# A nanobody against a Vibrionaceae DUF3850 protein

How can a few antibody loops grip a surface that is part oily and part charged? That was the problem posed by this DUF3850 domain-containing protein from Vibrionaceae. Its site combined an exposed strand with helices bearing leucines, aromatic rings, arginines and acids.

Target sequence: MNNFTLHEVKIQSVHFTEILAGRKTHEVRLNDRNYQVGDCLNLKEIDDNGDYTGQEMNSQITHVLEGGQYGLAEGWCVLSLANTTPMQGIRLIGYLRDRLQENCDCTEAAYPLIEKAGCTTDDAKRTVEAGRCWVDEANHFLKKIGEGVA

Starting nanobody: QVQLQQSGGGLVQAGGSLRLSCAASGRTLSTYLAGWFRQAPGKEREFVGGINFFLNLFTYADSVRGRFTISRDDAKATVYLQMNSLKPEDTAVYYCATALREGGVKDPENYEIWGQGTQVTVSS

Computed backbone of the complex, before any changes:
């Protein structure tokens, strides 16, 4: 049974950009939706005219601070959202690792052709060796993060 | 070289739903962009929606926003297009595509690998 709700909400471009960049990790909203930890916000970007831009993103609610405290009015809340910046970095590292691995594999596959043409493979082998070392570093880092405990 | 295999599609009544799949052959889905495009008979191919995997950013054409949803399953190297509240004007051949380079998600010329196409027909 699915206990979590998807809340579709509008968000101004200036704030959408800050969430996308990972600098803004919260939303201040009237709690007319009964937001719960574990629910997801579907943030639909609007421009200054209130028109949808066609861009949207999802973020999971990790904490709800209810109003009536800290100067936040009753009926309002602050929603903490899952930070997207570490995930963007992790995705980039994985993407770059995969491309480097493919490049190393492709270069190695070409060694017989280089040798058949009468050329040395020394520079290519040096590049592949360096590339595979960085692939190993990336794999180590991603495994550590994927295990969740450091 | 990655190949994209599409599935889903078919004939459906207006107001109905379909889910299209776009699976990368034998590997993880390793790309910057994935996009869905469609082409109706006698019309130019148009952007439907797409995802920037680096930013986890979804973009939808106005004509489908609120009705269509893109999702992914990284373990299966598959991107999905969930199409709800289908209309006769959604009738088209739907294509998925991927790009290894960053670029505008809406521009079909930025996409390097294309699926074979899947017919969707929405009857009134």
């Amino acid at each position: 049974m699915n206990n979590f709700t998807l809340h579709e909400v509008k968000i101004q471009s200036v704030h959408f950009t800050e969430i996308l960049a990972g600098r803004k990790t919260h939303e201040v909203r009237l709690n007319d939706r009964n937001y719960q930890v574990g629910d997801c916000l579907n943030l639909k970007e609007i421009d200054d005219n209130g028109d949808y831009t066609g861009q949207e993103m999802n973020s999971q609610i990790t904490h709800v601070l209810e109003g009536g405290q800290y100067g936040l009015a009753e009926g309002w809340c602050v929603l903490s959202l899952a930070n997207t910046t570490p995930m963007q970095g992790i995705r980039l590292i994985g993407y770059l690792r995969d491309r480097l691995q493919e490049n190393c594999d492709c270069t190695e596959a070409a060694y017989p052709l280089i040798e058949k043409a009468g050329c040395t493979t020394d520079d290519a082998k040096r590049t592949v060796e360096a590339g595979r070392c960085w692939v190993d570093e990336a794999n180590h880092f991603l495994k550590k993060i994927g295990e969740g405990v450091a | 070289q990655v190949q994209l295999q599409q599935s889903g599609g078919g004939l459906v009544q207006a107001g109905g739903s379909l889910r299209l799949s776009c699976a990368a052959s034998g590997r993880t889905l390793s790309t910057y962009l994935a996009g869905w495009f469609r082409q109706a008979p006698g019309k130019e191919r148009e952007f439907v929606g797409g995802i920037n995997f680096f930013l986890n950013l979804f973009t939808y054409a106005d004509s489908v926003r609120g009705r269509f949803t893109i999702s992914r399953d990284d373990a299966k190297a598959t991107v999905y297009l969930q199409m709800n509240s289908l209309k006769p004007e959604d009738t088209a051949v739907y294509y998925c595509a991927t790009a290894l380079r960053e670029g505008g998600v809406k521009d079909p010329e930025n996409y390097e690998i294309w699926g074979q196409g899947t017919q969707v027909t929405v009857s009134s």

Both chains are numbered sequentially, without an antibody scheme. All structures were computed, and every effect reported here rests on a prediction model's score for the interface, with nothing measured.

At the outset, the nanobody's CDR1 and CDR3 met a target helix, while its F58 and Y60 made backbone hydrogen bonds with target E56 and G54. Each step altered the best design so far, called the parent. Substitutions always refer to the nanobody.

## 1. S30G

We began with S30G in CDR1, where the serine had hydrogen-bonded to target R99. The variant was inferior by the score and was dropped. It had no reliable docked structure; losing the hydroxyl and loosening the loop may both have mattered.

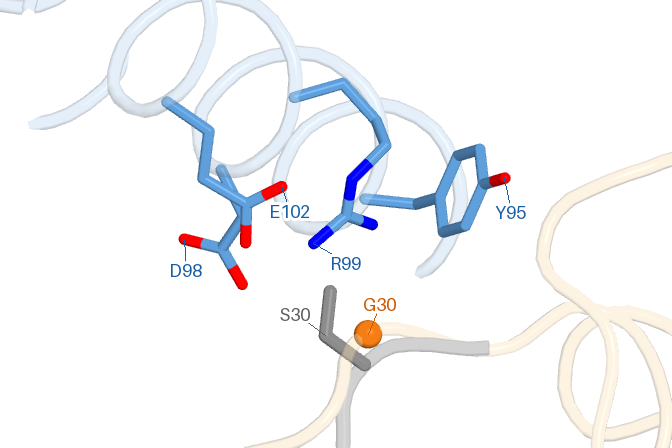
S30G, overlaid on the parent's pose near target Y95, D98, R99 and E102, with the old side chain gray, the new one orange and target residues blue. Dashes in these pictures mark polar contacts in a single prediction; the text counts only contacts that most of the models share.

## 2. F54I

In CDR2, F54I replaced a ring that had rested against target L92. This proved far superior by the score and became the parent. The isoleucine packed against target R91, L92 and Y95, and its backbone hydrogen-bonded to R91, although nanobody L57 lost touch with target L20. A compact, branched side chain probably let the loop settle closer to the helix.

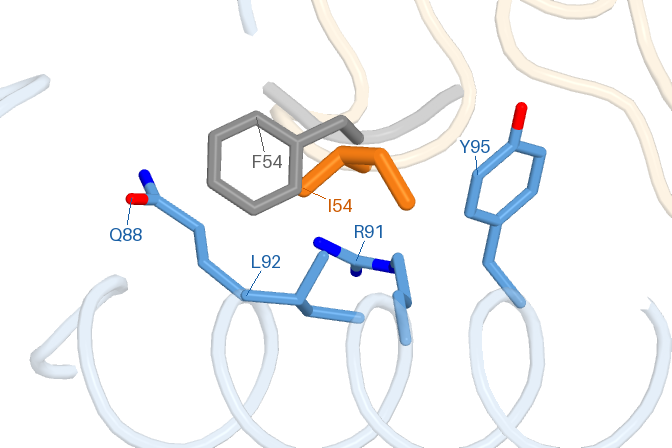
F54I beside target Q88, R91, L92 and Y95.

## 3. I54L

I54L exchanged that isoleucine, with its contacts to target R91, L92 and Y95, for an isomer. The score rated it far inferior, so isoleucine stayed. The model could not place the variant with confidence. Since the two residues match in size and are both oily, the position of the branch seemed to matter.

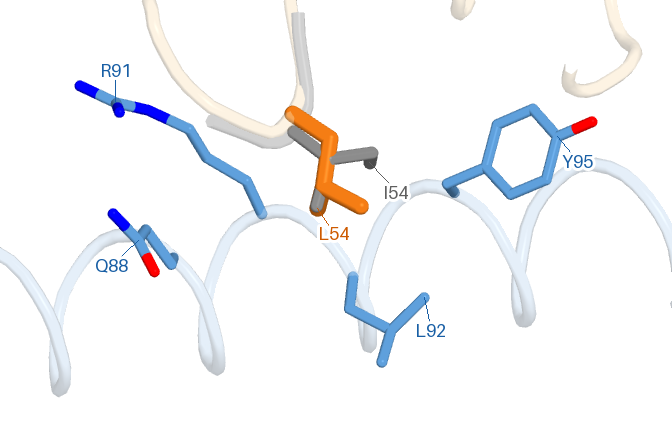
I54L near target Q88, R91, L92 and Y95.

## 4. L100T

Next came L100T in CDR3, where the leucine's backbone had hydrogen-bonded to target Y95. The result was inferior, and the parent stood. Threonine kept the bond and even added packing against target R99, so the contacts did not explain the decline.

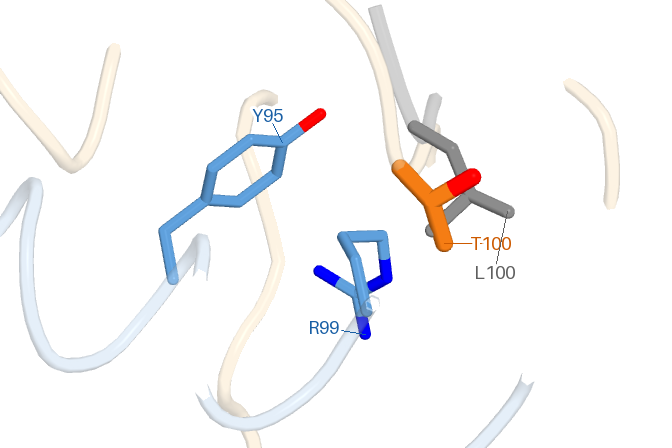
L100T with target Y95 and R99.

## 5. L29R

L29R changed a CDR1 residue with no persistent contact to the target. By the score it was superior, and it was carried forward. The arginine made no lasting contact either, but its neighbor T28 now hydrogen-bonded to and packed against target E102. The benefit was plausibly indirect, through the way the loop sat.

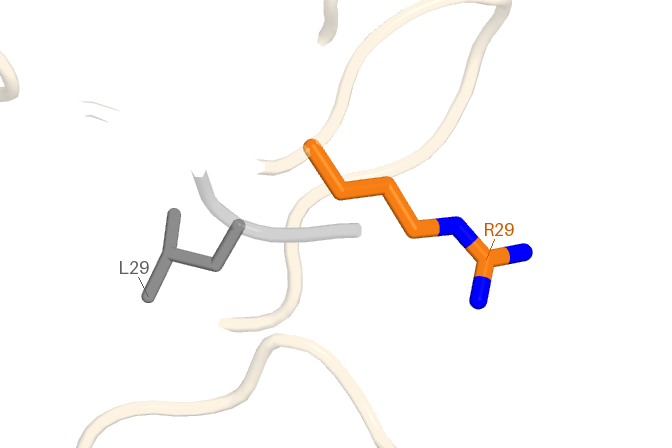
L29R, with no target residue near enough to draw.

## 6. L100T

With R29 in place, L100T was tried again at the residue whose backbone bonded to target Y95. It came out far inferior and was discarded. That bond survived and nanobody S30 gained packing on Y95, but T28 lost target E102 and N56 lost target R91. Leucine may have been supporting the arrangement of the other loops.

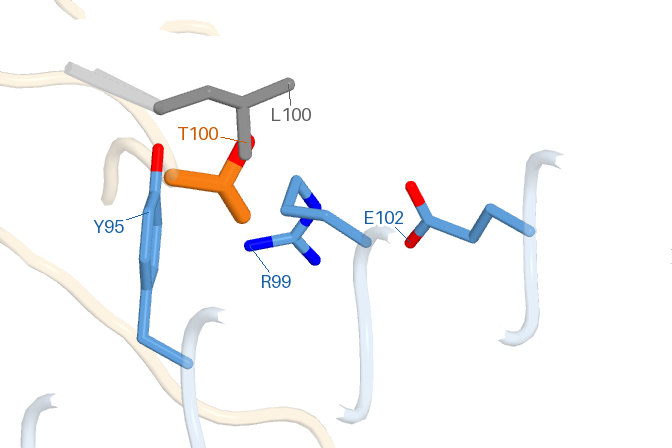
L100T near target Y95, R99 and E102.

## 7. L55R

Back in CDR2, L55R replaced a leucine lying against target L20 and Q88. The variant was far inferior by the score, and leucine remained. No dependable pose emerged. Arginine likely suited this spot poorly, bringing a charge next to oily L20 and into the neighborhood of target R91.

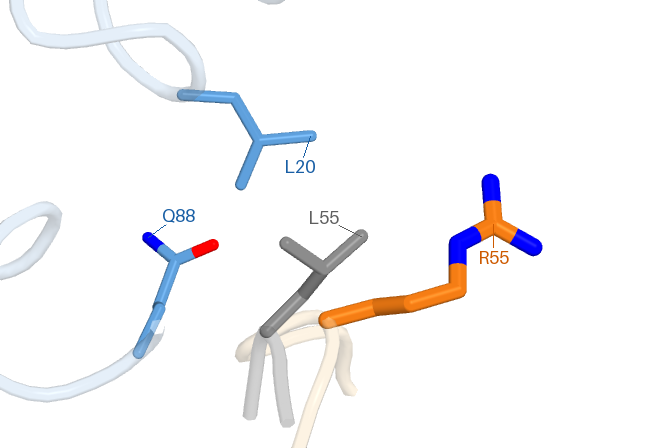
L55R beside target L20 and Q88.

## 8. I54L

I54L returned on the R29 parent, where isoleucine still touched target R91, L92 and Y95. Again the score found it far inferior, and it was dropped. This time there was a pose: leucine packed on target Q88, R91 and L92, but lacked the Y95 contact and the backbone bond to R91.

Elsewhere, nanobody R29 formed a salt bridge with target E102 and S30 a backbone bond to target D98, while T28 lost E102 and L55 lost target L20. Moving the branch apparently shifted the fit, and the new polar contacts did not compensate.

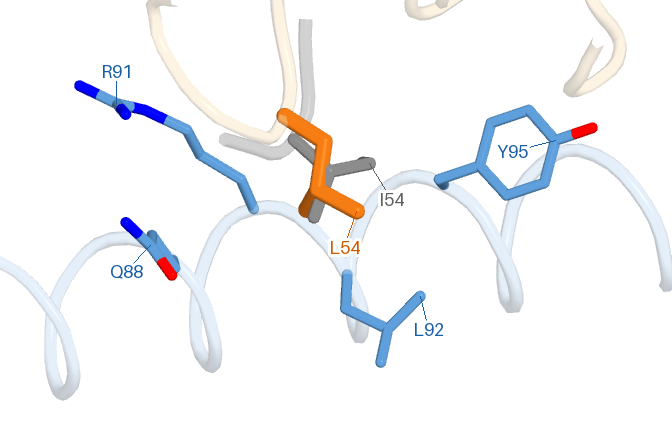
I54L among target Q88, R91, L92 and Y95.

## 9. Y32I

Y32I removed a CDR1 ring that had packed against target Y95. The design was far inferior to the parent, which was retained. Isoleucine still touched Y95, and nanobody S30 and L57 gained contacts with target Y95 and L20, respectively. However, L55 lost both target L20 and Q88. The broad tyrosine ring may have set the angle at which the nanobody docked.

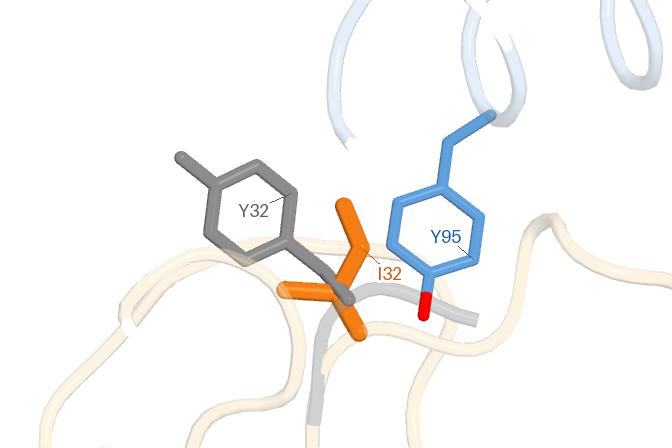
Y32I next to target Y95.

## 10. I54Y

I54Y put tyrosine in place of the isoleucine nestled against target R91, L92 and Y95. By the score this was far inferior, and it went no further. Its docking was uncertain. Taken with the original phenylalanine, the result suggested that a ring fitted here less well than isoleucine.

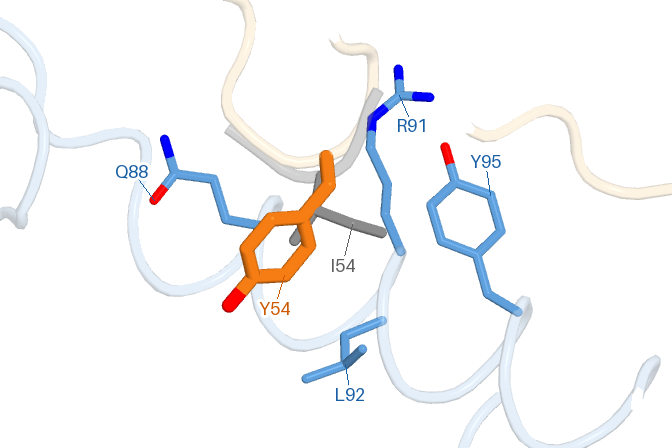
I54Y near target Q88, R91, L92 and Y95.

## 11. N56D

In N56D, an acid replaced a CDR2 amide that had packed on target R91. The variant was superior and took over as parent. The aspartate only grazed target E56, M57 and R91, so direct contacts did not account for the gain. Longer-range attraction to R91 was one possibility, especially as nanobody R72 had started out with its own positive charge close by.

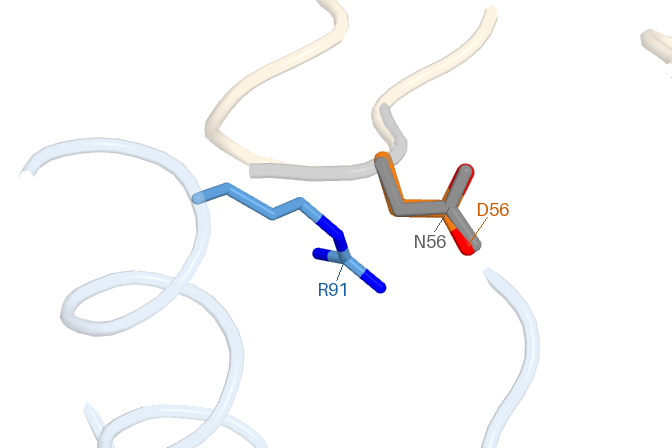
N56D beside target R91.

## 12. S30R, Y32K, F53L and I54V

This step combined S30R, Y32K, F53L and I54V. In the parent, S30 hydrogen-bonded to target D98 and, through backbone, R99; Y32 lay on target Y95; F53 brushed target R91; and I54 held R91, L92 and Y95. The combination scored as far inferior and was abandoned. It yielded no trustworthy pose. Disturbing several contacts along one helix was a likely cause, but no single substitution could be blamed.

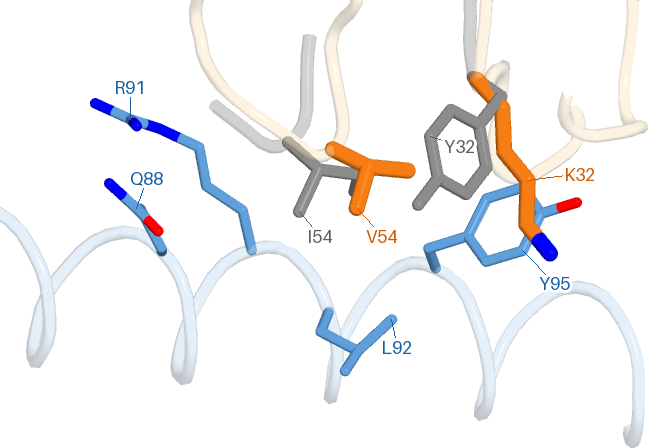
I54V and Y32K, overlaid on the parent's pose near target Q88, R91, L92 and Y95.

## 13. L55P

L55P introduced proline where leucine had touched target L20 and Q88. The outcome was far inferior by the score, leaving the parent in place. Proline kept L20, which nanobody L57 now also reached, but lost Q88. Its short ring and constrained backbone probably could not reproduce leucine's fit.

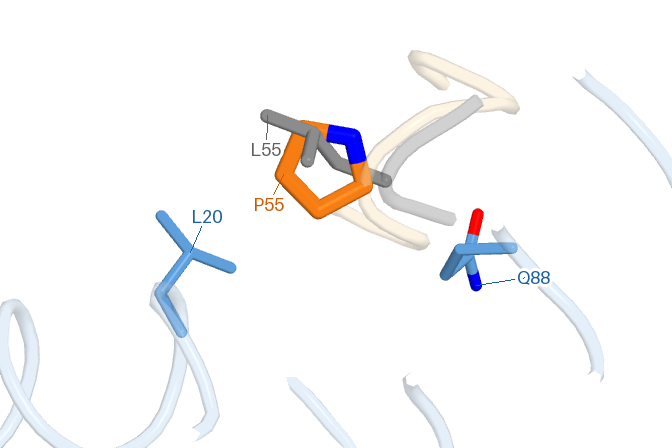
L55P with target L20 and Q88.

## 14. D56H

D56H replaced the aspartate that lightly touched target E56, M57 and R91. The score judged it inferior, and the acid was kept. Histidine packed on R91, as asparagine once had. Both ranked below aspartate, which suggested that negative charge counted for more here than packing alone.

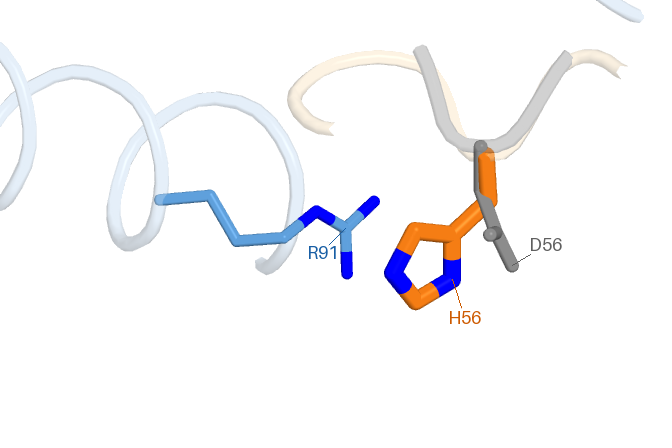
D56H beside target R91.

## 15. R101N

In CDR3, R101N shortened a side chain that only skimmed target Y95. The two designs were comparable by the score, and the parent was kept. Asparagine touched Y95 just as lightly, consistent with a peripheral position.

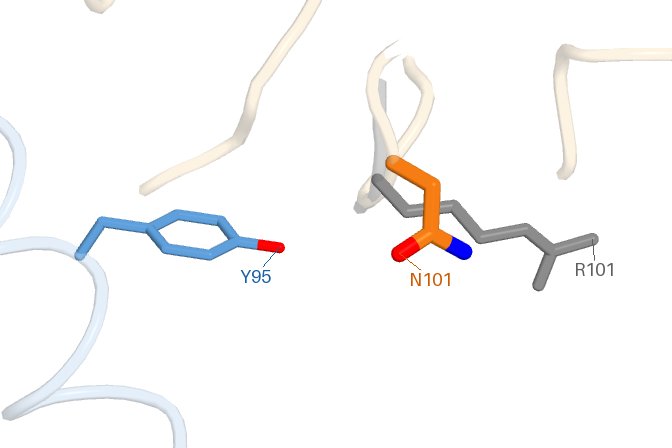
R101N near target Y95.

## 16. R27A, F53Q, D56E and T59N

R27A, F53Q, D56E and T59N were made together. In the parent, R27 formed a salt bridge with target D105, F53 and D56 made glancing contact with target R91, and T59 grazed target G54 and Q55. The set was superior by the score and became the parent.

Nanobody E56 now packed on R91 and formed a salt bridge with it, N59 packed on G54 and Q55, and L57 regained target L20. Q53 still only brushed R91, and A27 had no stable contact. Glutamate's longer reach may have helped, but the gain belonged to the set as a whole.

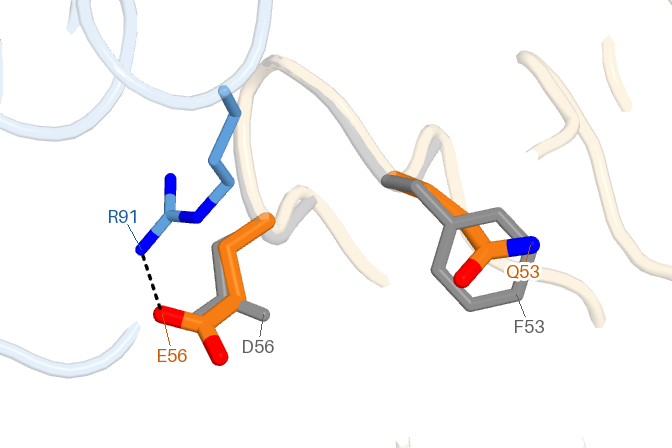
D56E and F53Q beside target R91.

## 17. S30A, E56H, L57G and N59D

Then came S30A, E56H, L57G and N59D. Nanobody S30 had bonded to target D98 and R99, and nanobody E56 to target R91. L57 had packed on target F16, L20 and Q55, and N59 on target G54 and Q55. This variant was far inferior and was set aside. The model found no convincing placement. Removing a hydroxyl, a salt bridge and an oily contact together could explain that, though their separate costs were unknown.

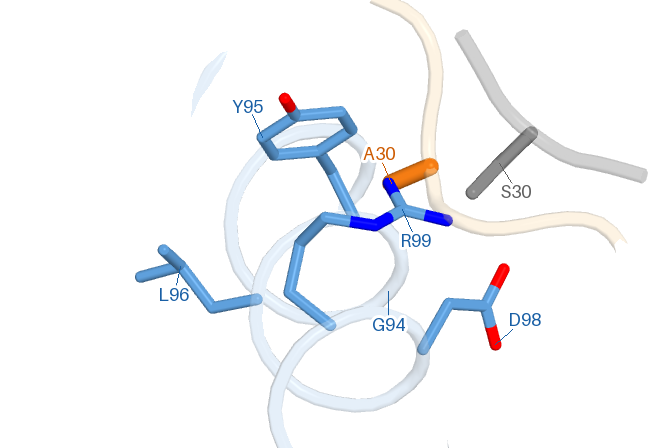
S30A, overlaid on the parent's pose near target G94, Y95, L96, D98 and R99.

## 18. T28Y

T28Y replaced a CDR1 threonine that hydrogen-bonded to target R99 and E102 and packed on E102. The score was essentially unchanged, so the parent stayed. Tyrosine made no consistent target contact, suggesting that those bonds were dispensable in this design.

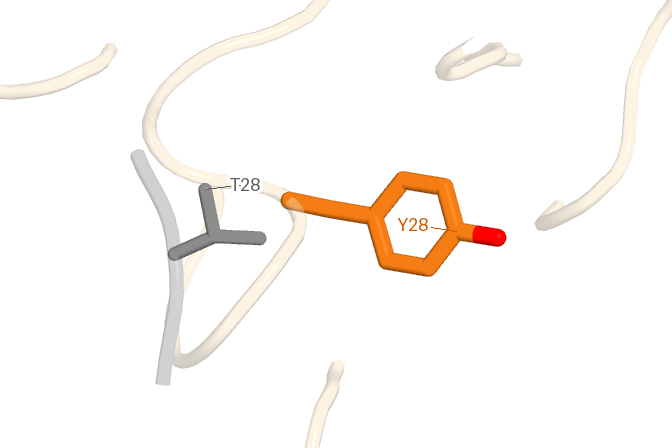
T28Y, with the parent overlaid on the new pose and no target residue near enough to draw.

## What this target wants

The best design came from step 16 and carried R27A, L29R, F53Q, F54I, N56E and T59N relative to the start. It was far superior to the starting nanobody by the score, with a confidently predicted interface.

Final nanobody: QVQLQQSGGGLVQAGGSLRLSCAASGATRSTYLAGWFRQAPGKEREFVGGINQILELFNYADSVRGRFTISRDDAKATVYLQMNSLKPEDTAVYYCATALREGGVKDPENYEIWGQGTQVTVSS

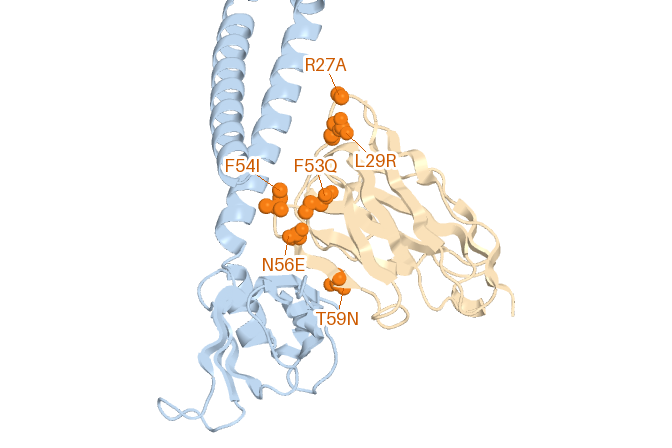
The final complex, with the target pale blue, the nanobody pale orange and side chains that differ from the start as orange spheres.

The predictions favored a closely fitted, oily CDR2: isoleucine at 54 against target R91, L92 and Y95, and leucine at 55 against target L20 and Q88. Nanobody L57 covered target F16 and L20, though it was never changed alone. At nanobody position 56, they favored an acid facing target R91.

Along the same helix, they favored the nanobody's Y32 ring on target Y95, its S30 hydroxyl by target D98 and R99, and leucine at 100. Arginine at 29 seemed to help indirectly, while positions 28 and 101 each tolerated a substitution. The backbone bonds from nanobody F58 and Y60 to target E56 and G54 were present at both start and finish, but their worth went untested.

By these predictions, the things to avoid in the nanobody were leucine or rings at 54, arginine or proline at 55, histidine at 56, glycine at 30, isoleucine at 32 and threonine at 100.